The target is large ribosomal subunit protein uL11 from Rickettsia africae.

Target sequence: MSQKAIKGYINLIIPAAGATPAPPIGPALGQRKVNIAAFCKDFNDATQGMEKGIPLPTVITVYEDSSFSFKIKTPPASYFLKKYAKITKGSSATKKEAVVGKVTMDDCREIAKLKMPDLNTKNIEAATKIICGSAASMGLEVVGN

Starting minibinder sequence: GLEELREKYYNILKEVLKNMNIEDYDEYYLLEQVEFFMDNVKENGGKISEELFKEYVMFSAELIIEKIEQ

A model of the two together, with the target as the first chain:
Amino acid sequence: MSQKAIKGYINLIIPAAGATPAPPIGPALGQRKVNIAAFCKDFNDATQGMEKGIPLPTVITVYEDSSFSFKIKTPPASYFLKKYAKITKGSSATKKEAVVGKVTMDDCREIAKLKMPDLNTKNIEAATKIICGSAASMGLEVVGN
Amino acid sequence: GLEELREKYYNILKEVLKNMNIEDYDEYYLLEQVEFFMDNVKENGGKISEELFKEYVMFSAELIIEKIEQ
Repeated sequence: MSQKAIKGYINLIIPAAGATPAPPIGPALGQRKVNIAAFCKDFNDATQGMEKGIPLPTVITVYEDSSFSFKIKTPPASYFLKKYAKITKGSSATKKEAVVGKVTMDDCREIAKLKMPDLNTKNIEAATKIICGSAASMGLEVVGN
Repeated sequence: GLEELREKYYNILKEVLKNMNIEDYDEYYLLEQVEFFMDNVKENGGKISEELFKEYVMFSAELIIEKIEQ
């Protein structure tokens, strides 16, 4: 295959095995003249072995000839953090700055291992600190310091 | 409005990166990620759930972190 010039990128979060021509996929790809049905089929085929509905950050590369390629990244840290922590639907009007749940340092380390391919470090300690920052941003308390 | 949402995303994205101890990112690339998010929102009728908003913030943050390594 000869080298192809990149026309642009499309960054979407798509549920595993759940790509459809509905917005935002259809309009985003359609504006770039990308074959929407082909993308949905290829994405769903690539993710059929995963738990249905897992949010997958996807970078779609669009080439000048309107062909495409895509890279599926690991689920967002927030997905894993919600899975490890109990986030309850509390009274939001009265809990400004309140902690909405808890995770342990060990939980953050385990998530860091899963997210390592998408982080900019090979050091598990540095990756764990990144996950702890993500937890703090979600309002989760990290215990085990 | 959309302009209020753009400002919110920008501010939250910067706060998330600070909480991750990531301070050496490329500001232009960060602004590009904000514009990608705004484009996605516009394509979805100008609406986004709070949960999906947070997921996109983390997506942008991870792309920014990946860019620093390069």

Every structure and binding outcome described here is predicted by computation, and none is measured.

## Design 1: M20V + N40Q

In the starting binder, M20 on helix 1 rests against target I130, G133 and S134, while N40 on helix 2 hydrogen-bonds to the backbone of target N11. Computationally, the binder carrying M20V + N40Q binds less well than the start.

The shorter valine touches target A126 and I130 but leaves G133 and S134, and the glutamine trades the hydrogen bond for contact with target L12. Either loss could contribute. The start remains the best design so far.

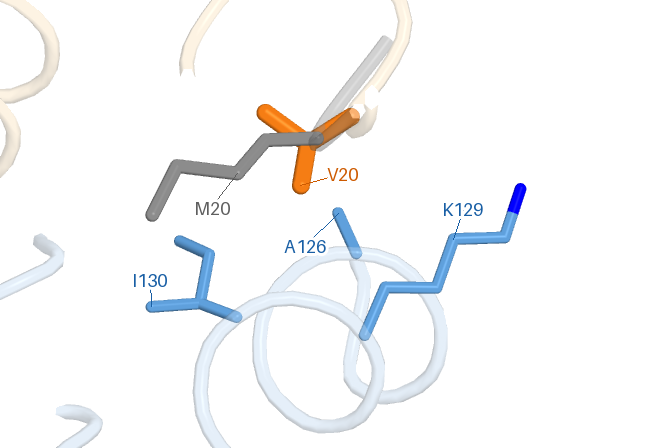
M20V near target A126, K129 and I130, with the old binder laid onto the new pose (old side chain gray, new one orange, target residues blue). These views use one predicted model apiece and draw its polar contacts as dashes; only those that persist from model to model count as bonds in the text.

## Design 2: N44I + M58N

Binder N44 only grazes target P23 and P24, and binder M58, on helix 3, lies against target S134. Swap in N44I + M58N and predicted binding ends up much like that of the start.

The isoleucine settles on target P24, and the new asparagine hydrogen-bonds to target S134. Both pairings make chemical sense, yet they bring no net gain and are not kept.

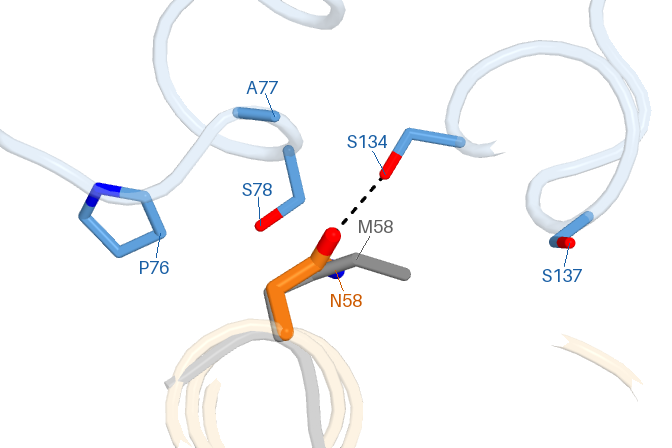
M58N beside target P76, A77, S78, S134 and S137.

## Design 3: N40Q + Y56N

Binder N40 bonds to the backbone of target N11. Binder Y56 covers target L12 and I13 and hydrogen-bonds to the I13 backbone. The binder bearing N40Q + Y56N is predicted to engage the target less tightly than the start.

This time the glutamine keeps the backbone bond, whereas the asparagine at 56 scarcely reaches target I13. Removing an aromatic ring from a hydrophobic patch is therefore the likelier cause.

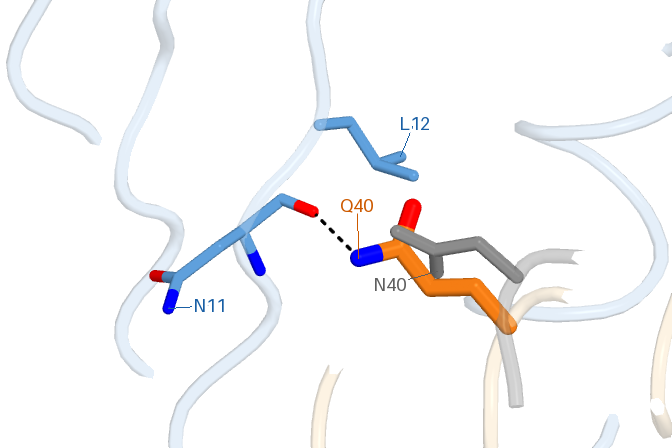
N40Q next to target N11 and L12.

## Design 4: N40Q + E55L

The same change at binder N40, the partner of target N11, now accompanies one at binder E55, which leans on target P55. Under N40Q + E55L, the modelled interaction is essentially unaffected.

The glutamine touches target L12 without the backbone bond, and the leucine meets target P76. That bond seems dispensable here, although new contacts from binder F36 and Q70 may compensate. The start stays in place.

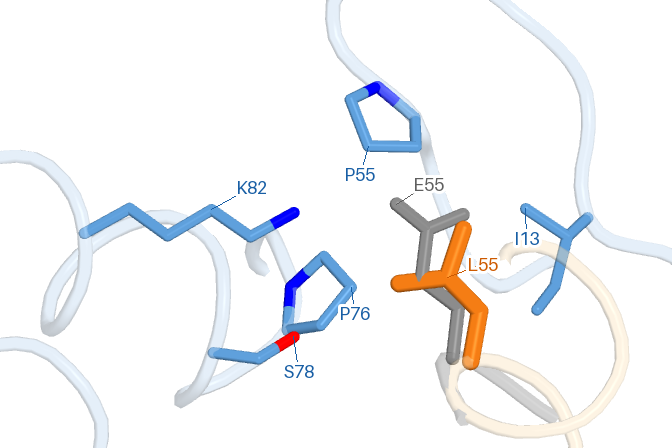
E55L among target I13, P55, P76, S78 and K82.

## Design 5: Y56M + F59L

Binder Y56 sits on target L12 and I13, and binder F59 spreads across target N11, L12, I13, P57, T58, V59 and K73. Relative to the start, Y56M + F59L makes the predicted interaction far weaker.

The binder can no longer be placed reliably, so its new contacts cannot be read. Both replacements are hydrophobic, which suggests that this surface also needs the breadth of an aromatic ring.

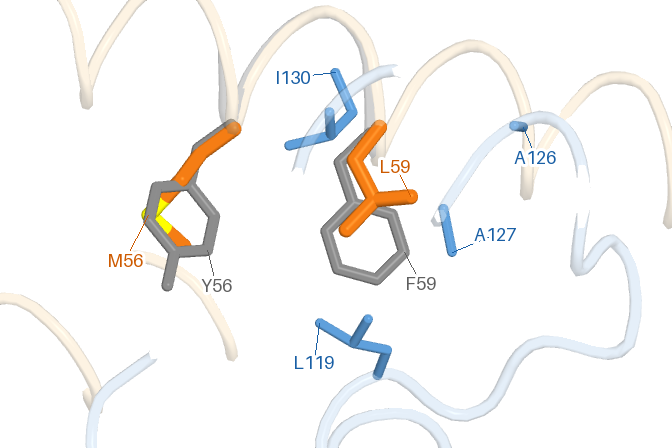
Y56M and F59L, with the old binder laid onto the new pose and target L119, A126, A127 and I130 drawn.

## Design 6: E43Y + F59L

Binder E43, on helix 2, just brushes target P23, P27, A28 and Q31, while binder F59 lies across the target's strands. The computed verdict on E43Y + F59L is a binder about equivalent to the start.

The leucine retains only target P57 and K73, but the tyrosine gains target L12, P24, P27 and A28. A gain may offset a loss, or leucine may suffice while binder Y56 is present. Neither change is carried forward.

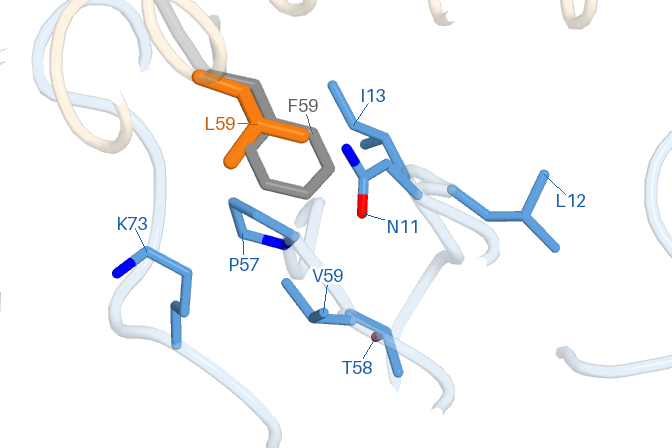
F59L facing target N11, L12, I13, P57, T58, V59 and K73.

## Design 7: Y56W + E69S

Binder Y56 contacts target L12 and I13 and bonds to the I13 backbone, while binder E69, at the end of helix 3, touches target N120. Computationally, the binder carrying Y56W + E69S compares favorably with the start and becomes the best design so far.

The tryptophan gives up the hydrogen bond but covers target N11, L12 and I13, and the serine still touches target N120. Binder F36 and L52 also gain contacts on that first strand. The broader ring could help, as could removing a negative charge, but the two are not separated.

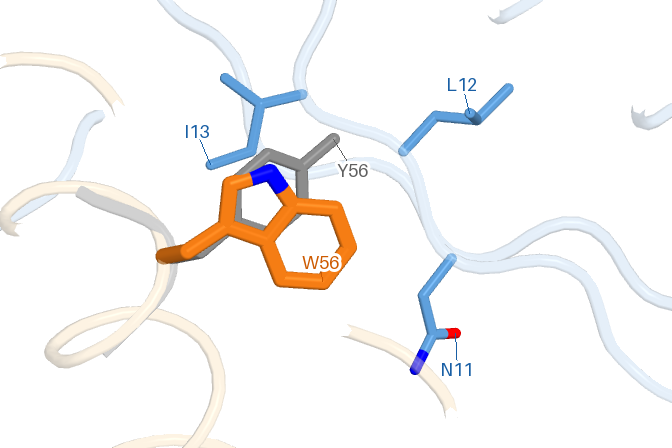
Y56W against target N11, L12 and I13.

## Design 8: E43N + W56Y

In design 7, binder E43 rests on target P24 and A28, and binder W56 on target N11, L12 and I13. Swap in E43N + W56Y and the result is a stronger predicted binder. It becomes the best design so far, differing from the start by E43N + E69S.

The asparagine adds target P27, and binder Y56 and N40 both bond to the target backbone. A compact, neutral amide plausibly suits the proline-rich target helix better than a carboxylate, though the restored tyrosine may share the credit.

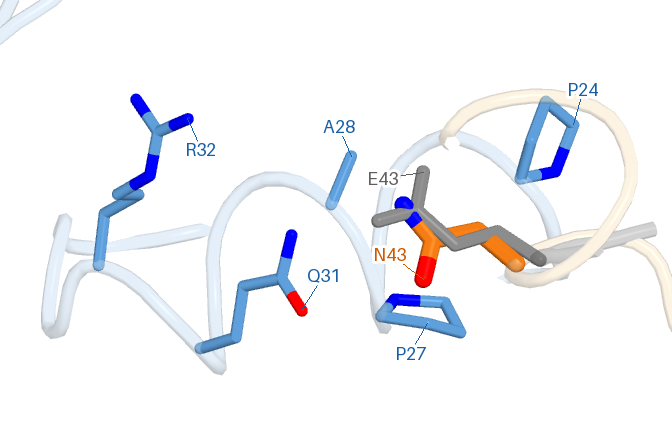
E43N beside target P24, P27, A28, Q31 and R32.

## Design 9: V16T + F36I

Binder V16 lies at the fringe of target S137, and binder F36 rests on target Y9. The binder bearing V16T + F36I is expected to engage the target less tightly than design 8.

The threonine hydrogen-bonds to target S137, but binder N19 loses its own bond to that serine. The isoleucine touches target N11 instead of Y9. One hydrogen bond appears merely to replace another, while packing on target Y9, I13 and P24 thins.

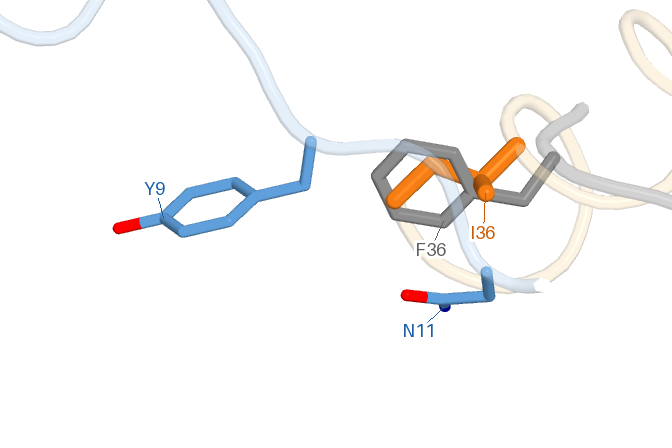
F36I near target Y9 and N11.

## Design 10: F59H + E62K

Binder F59 spans the target strands around I13 and P57. Binder E62 forms a salt bridge with target K115, close to the like charge of target D118. Under F59H + E62K, interaction is predicted to be strongly disfavored compared with design 8.

No trustworthy arrangement of the complex emerges. Lysine would presumably repel target K115, and histidine offers a smaller, more polar ring to a largely hydrophobic patch. Either could be responsible.

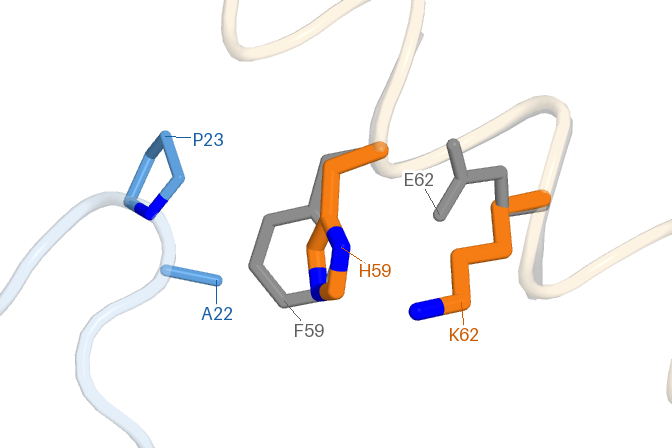
F59H and E62K, with the old binder laid onto the new pose and target A22 and P23 drawn.

## Design 11: N19K + N43F

Binder N19 touches target G133 and hydrogen-bonds to S137, while binder N43 lies on target P24, P27 and A28. Relative to design 8, N19K + N43F makes the computed interaction weaker.

The phenylalanine keeps those helix contacts and adds target Q31, but the lysine finds no lasting partner. The vacated contacts at 19 are the most visible loss, although a cost from bulk at 43 cannot be excluded.

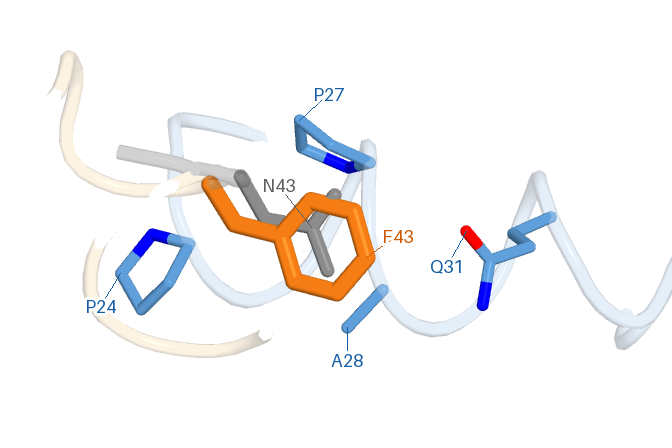
N43F against target P24, P27, A28 and Q31.

## Design 12: F36Q + N43H

Binder F36 contacts target Y9, and binder N43 contacts target P24, P27 and A28. For F36Q + N43H, the predicted verdict is a binder on a par with design 8, which is retained.

The glutamine hydrogen-bonds to target N11, and the histidine keeps the helix contacts while bonding to target Q31. Added hydrogen bonds need not pay, perhaps because polar groups must give up water to form them.

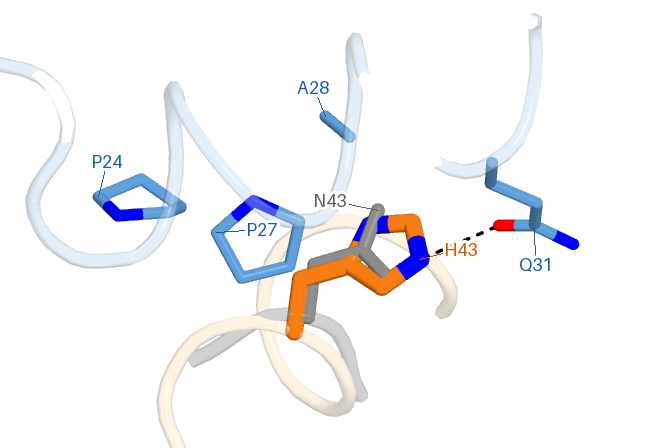
N43H beside target P24, P27, A28 and Q31.

## Design 13: N19I + N43A

Binder N19 bonds to target S137 and touches G133, and binder N43 sits on the target's proline-rich helix. Computationally, the binder carrying N19I + N43A compares unfavorably with design 8.

The alanine still reaches target P24, P27 and A28. The isoleucine lies against target A136 and S137, but its side chain cannot hydrogen-bond. That loss, along with reduced packing by binder M20, L52 and E55, may explain the decline.

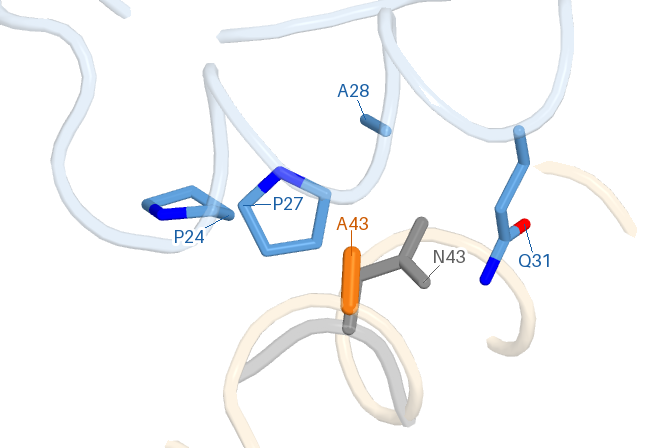
N43A facing target P24, P27, A28 and Q31.

## Design 14: N43M + E55I

Binder N43 meets target P24, P27 and A28, and binder E55 meets target P55 and P76. Swap in N43M + E55I and the binder ends up far weaker than design 8 in the prediction.

The methionine holds only target A28. The isoleucine adds target I13, while binder Y56 loses target L12 and binder N19 loses its bond to target S137. The binder may be seated differently, but these contacts do not fully explain so large a drop.

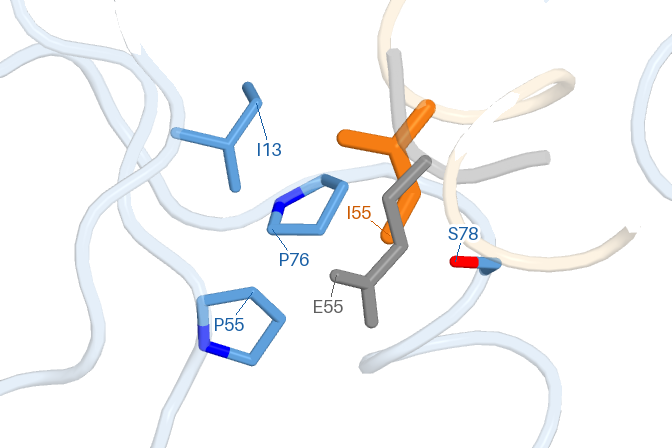
E55I among target I13, P55, P76 and S78.

## Design 15: M20W + E62W

Binder M20 rests on target I130, and binder E62 pairs with target K115. The binder bearing M20W + E62W is modelled as engaging the target far less tightly than design 8.

Binder W20 touches target K129, I130 and G133 and bonds to the K129 backbone. Binder W62 touches target K115, L119, A127 and I130. However, the salt bridge is gone, and binder N19, N43 and L52 lose contacts. Two bulky rings probably disturb the fit elsewhere.

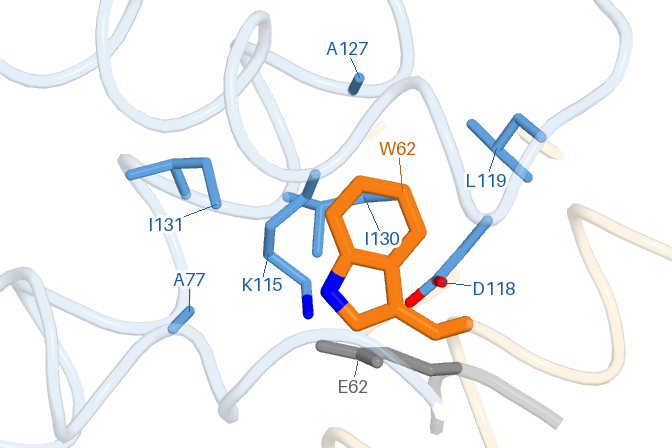
E62W surrounded by target A77, K115, D118, L119, A127, I130 and I131.

## Design 16: M20V + F36Q

Binder M20 and F36 lie against target I130 and Y9, respectively. Under M20V + F36Q, the predicted interaction is about unchanged, and design 8 stays.

The valine touches target A126 and I130, and the glutamine bonds to the target backbone at Y9 and N11. Binder N19 loses its bond to target S137 without a net penalty, possibly because of new polar contacts, including a salt bridge from binder E51 to target K95.

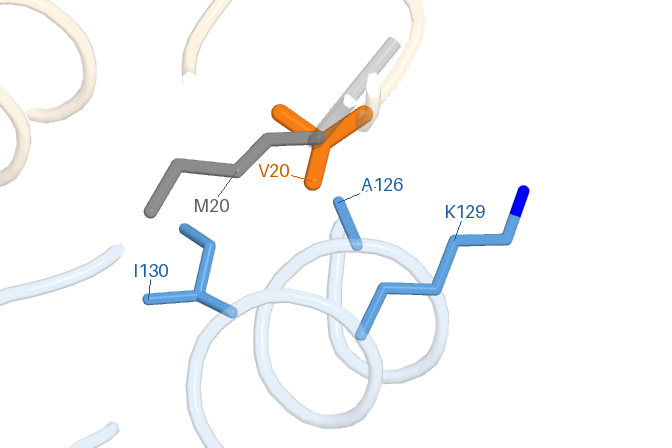
M20V near target A126, K129 and I130, with the old binder laid onto the new pose.

## Design 17: N19S + Y56V

Binder N19 bonds to target S137, while binder Y56 covers target L12 and I13 and bonds to the I13 backbone. Relative to design 8, N19S + Y56V makes the expected interaction much weaker.

The serine hardly reaches target K129 and G133, and the valine keeps only target I13. Shortening both side chains removes packing and hydrogen bonds at separate sites, which probably compounds the cost.

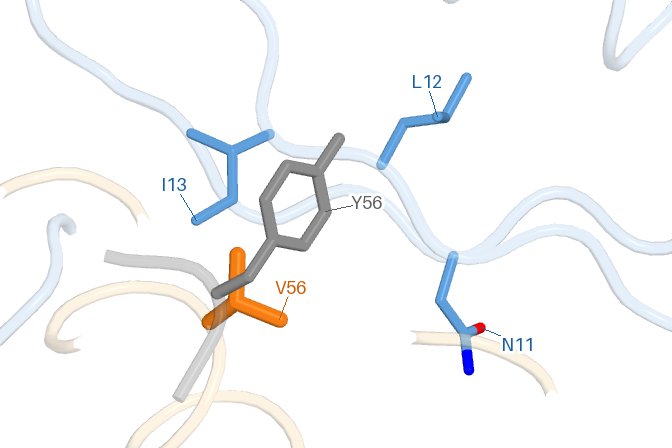
Y56V next to target N11, L12 and I13.

## Design 18: I12K + S69N

Binder I12, on helix 1, has no consistent contact with the target, and binder S69 touches target N120. The computed verdict on I12K + S69N is an improved binder, which replaces design 8 as the best design so far.

The long lysine reaches the backbone of target S137 and hydrogen-bonds to it. The asparagine bonds to the backbone of target L119 and, through its own backbone, to target N120. Binder E62 and I65 also close in on target L119. Securing both edges of the interface plausibly helps, though neither change is tested alone.

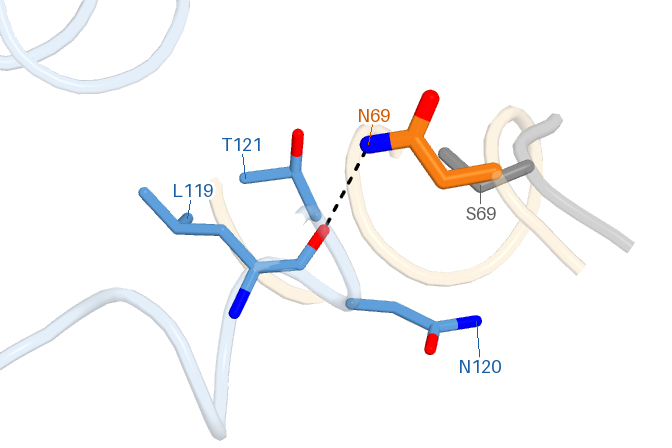
S69N beside target L119, N120 and T121.

## Design 19: F36Y + F59Y

Binder F36 lies on target Y9 and N11, and binder F59 on target N11, L12, I13, P57 and V59. Computationally, the binder carrying F36Y + F59Y binds far less well than design 18.

Binder Y36 keeps the same partners. Binder Y59 bonds to the backbone of target T58 but loses target L12 and V59. Accommodating the hydroxyl likely shifts this ring off its hydrophobic seat, making position 59 the stronger suspect.

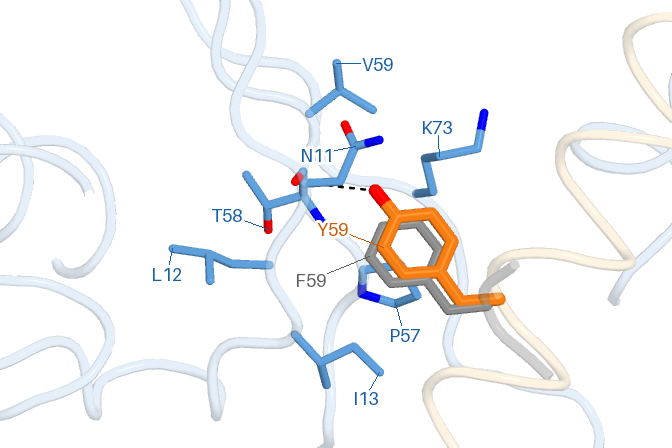
F59Y facing target N11, L12, I13, P57, T58, V59 and K73.

## What the predictions favor

Design 18 is the best overall. It differs from the start by I12K + E43N + E69N and is predicted to bind far better.

Final sequence: GLEELREKYYNKLKEVLKNMNIEDYDEYYLLEQVEFFMDNVKNNGGKISEELFKEYVMFSAELIIEKINQ

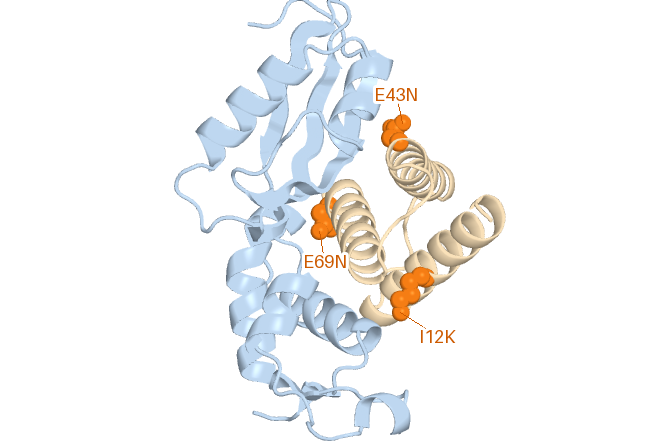
The final complex, with the target pale blue, the binder pale orange and side chains that differ from the start as orange spheres.

The predictions favor an aromatic center on binder helix 3, laid over the target strands around L12, I13 and P57. This means tyrosine or tryptophan at 56 and phenylalanine at 59, where leucine is tolerated in one design with tyrosines at 43 and 56. Around that center, acidic binder residues E51, E62 and E66 pair with target K82, K115 and K73, respectively, and a modest hydrophobic side chain at binder position 20 covers target I130.

At the rim, the predictions favor polar side chains that reach a specific partner: binder K12 and N19 for target S137, binder N40 for target N11, binder N43 for target Q31 and the nearby prolines, and binder N69 for target L119 and N120. Binder position 36 accepts phenylalanine or glutamine.

Because the changes come in pairs, individual blame is uncertain. Still, the predictions argue against removing the binder's ring at 56, making its ring at 59 more polar, replacing its N19, giving up its salt bridge at 62, or crowding target I130 with tryptophans.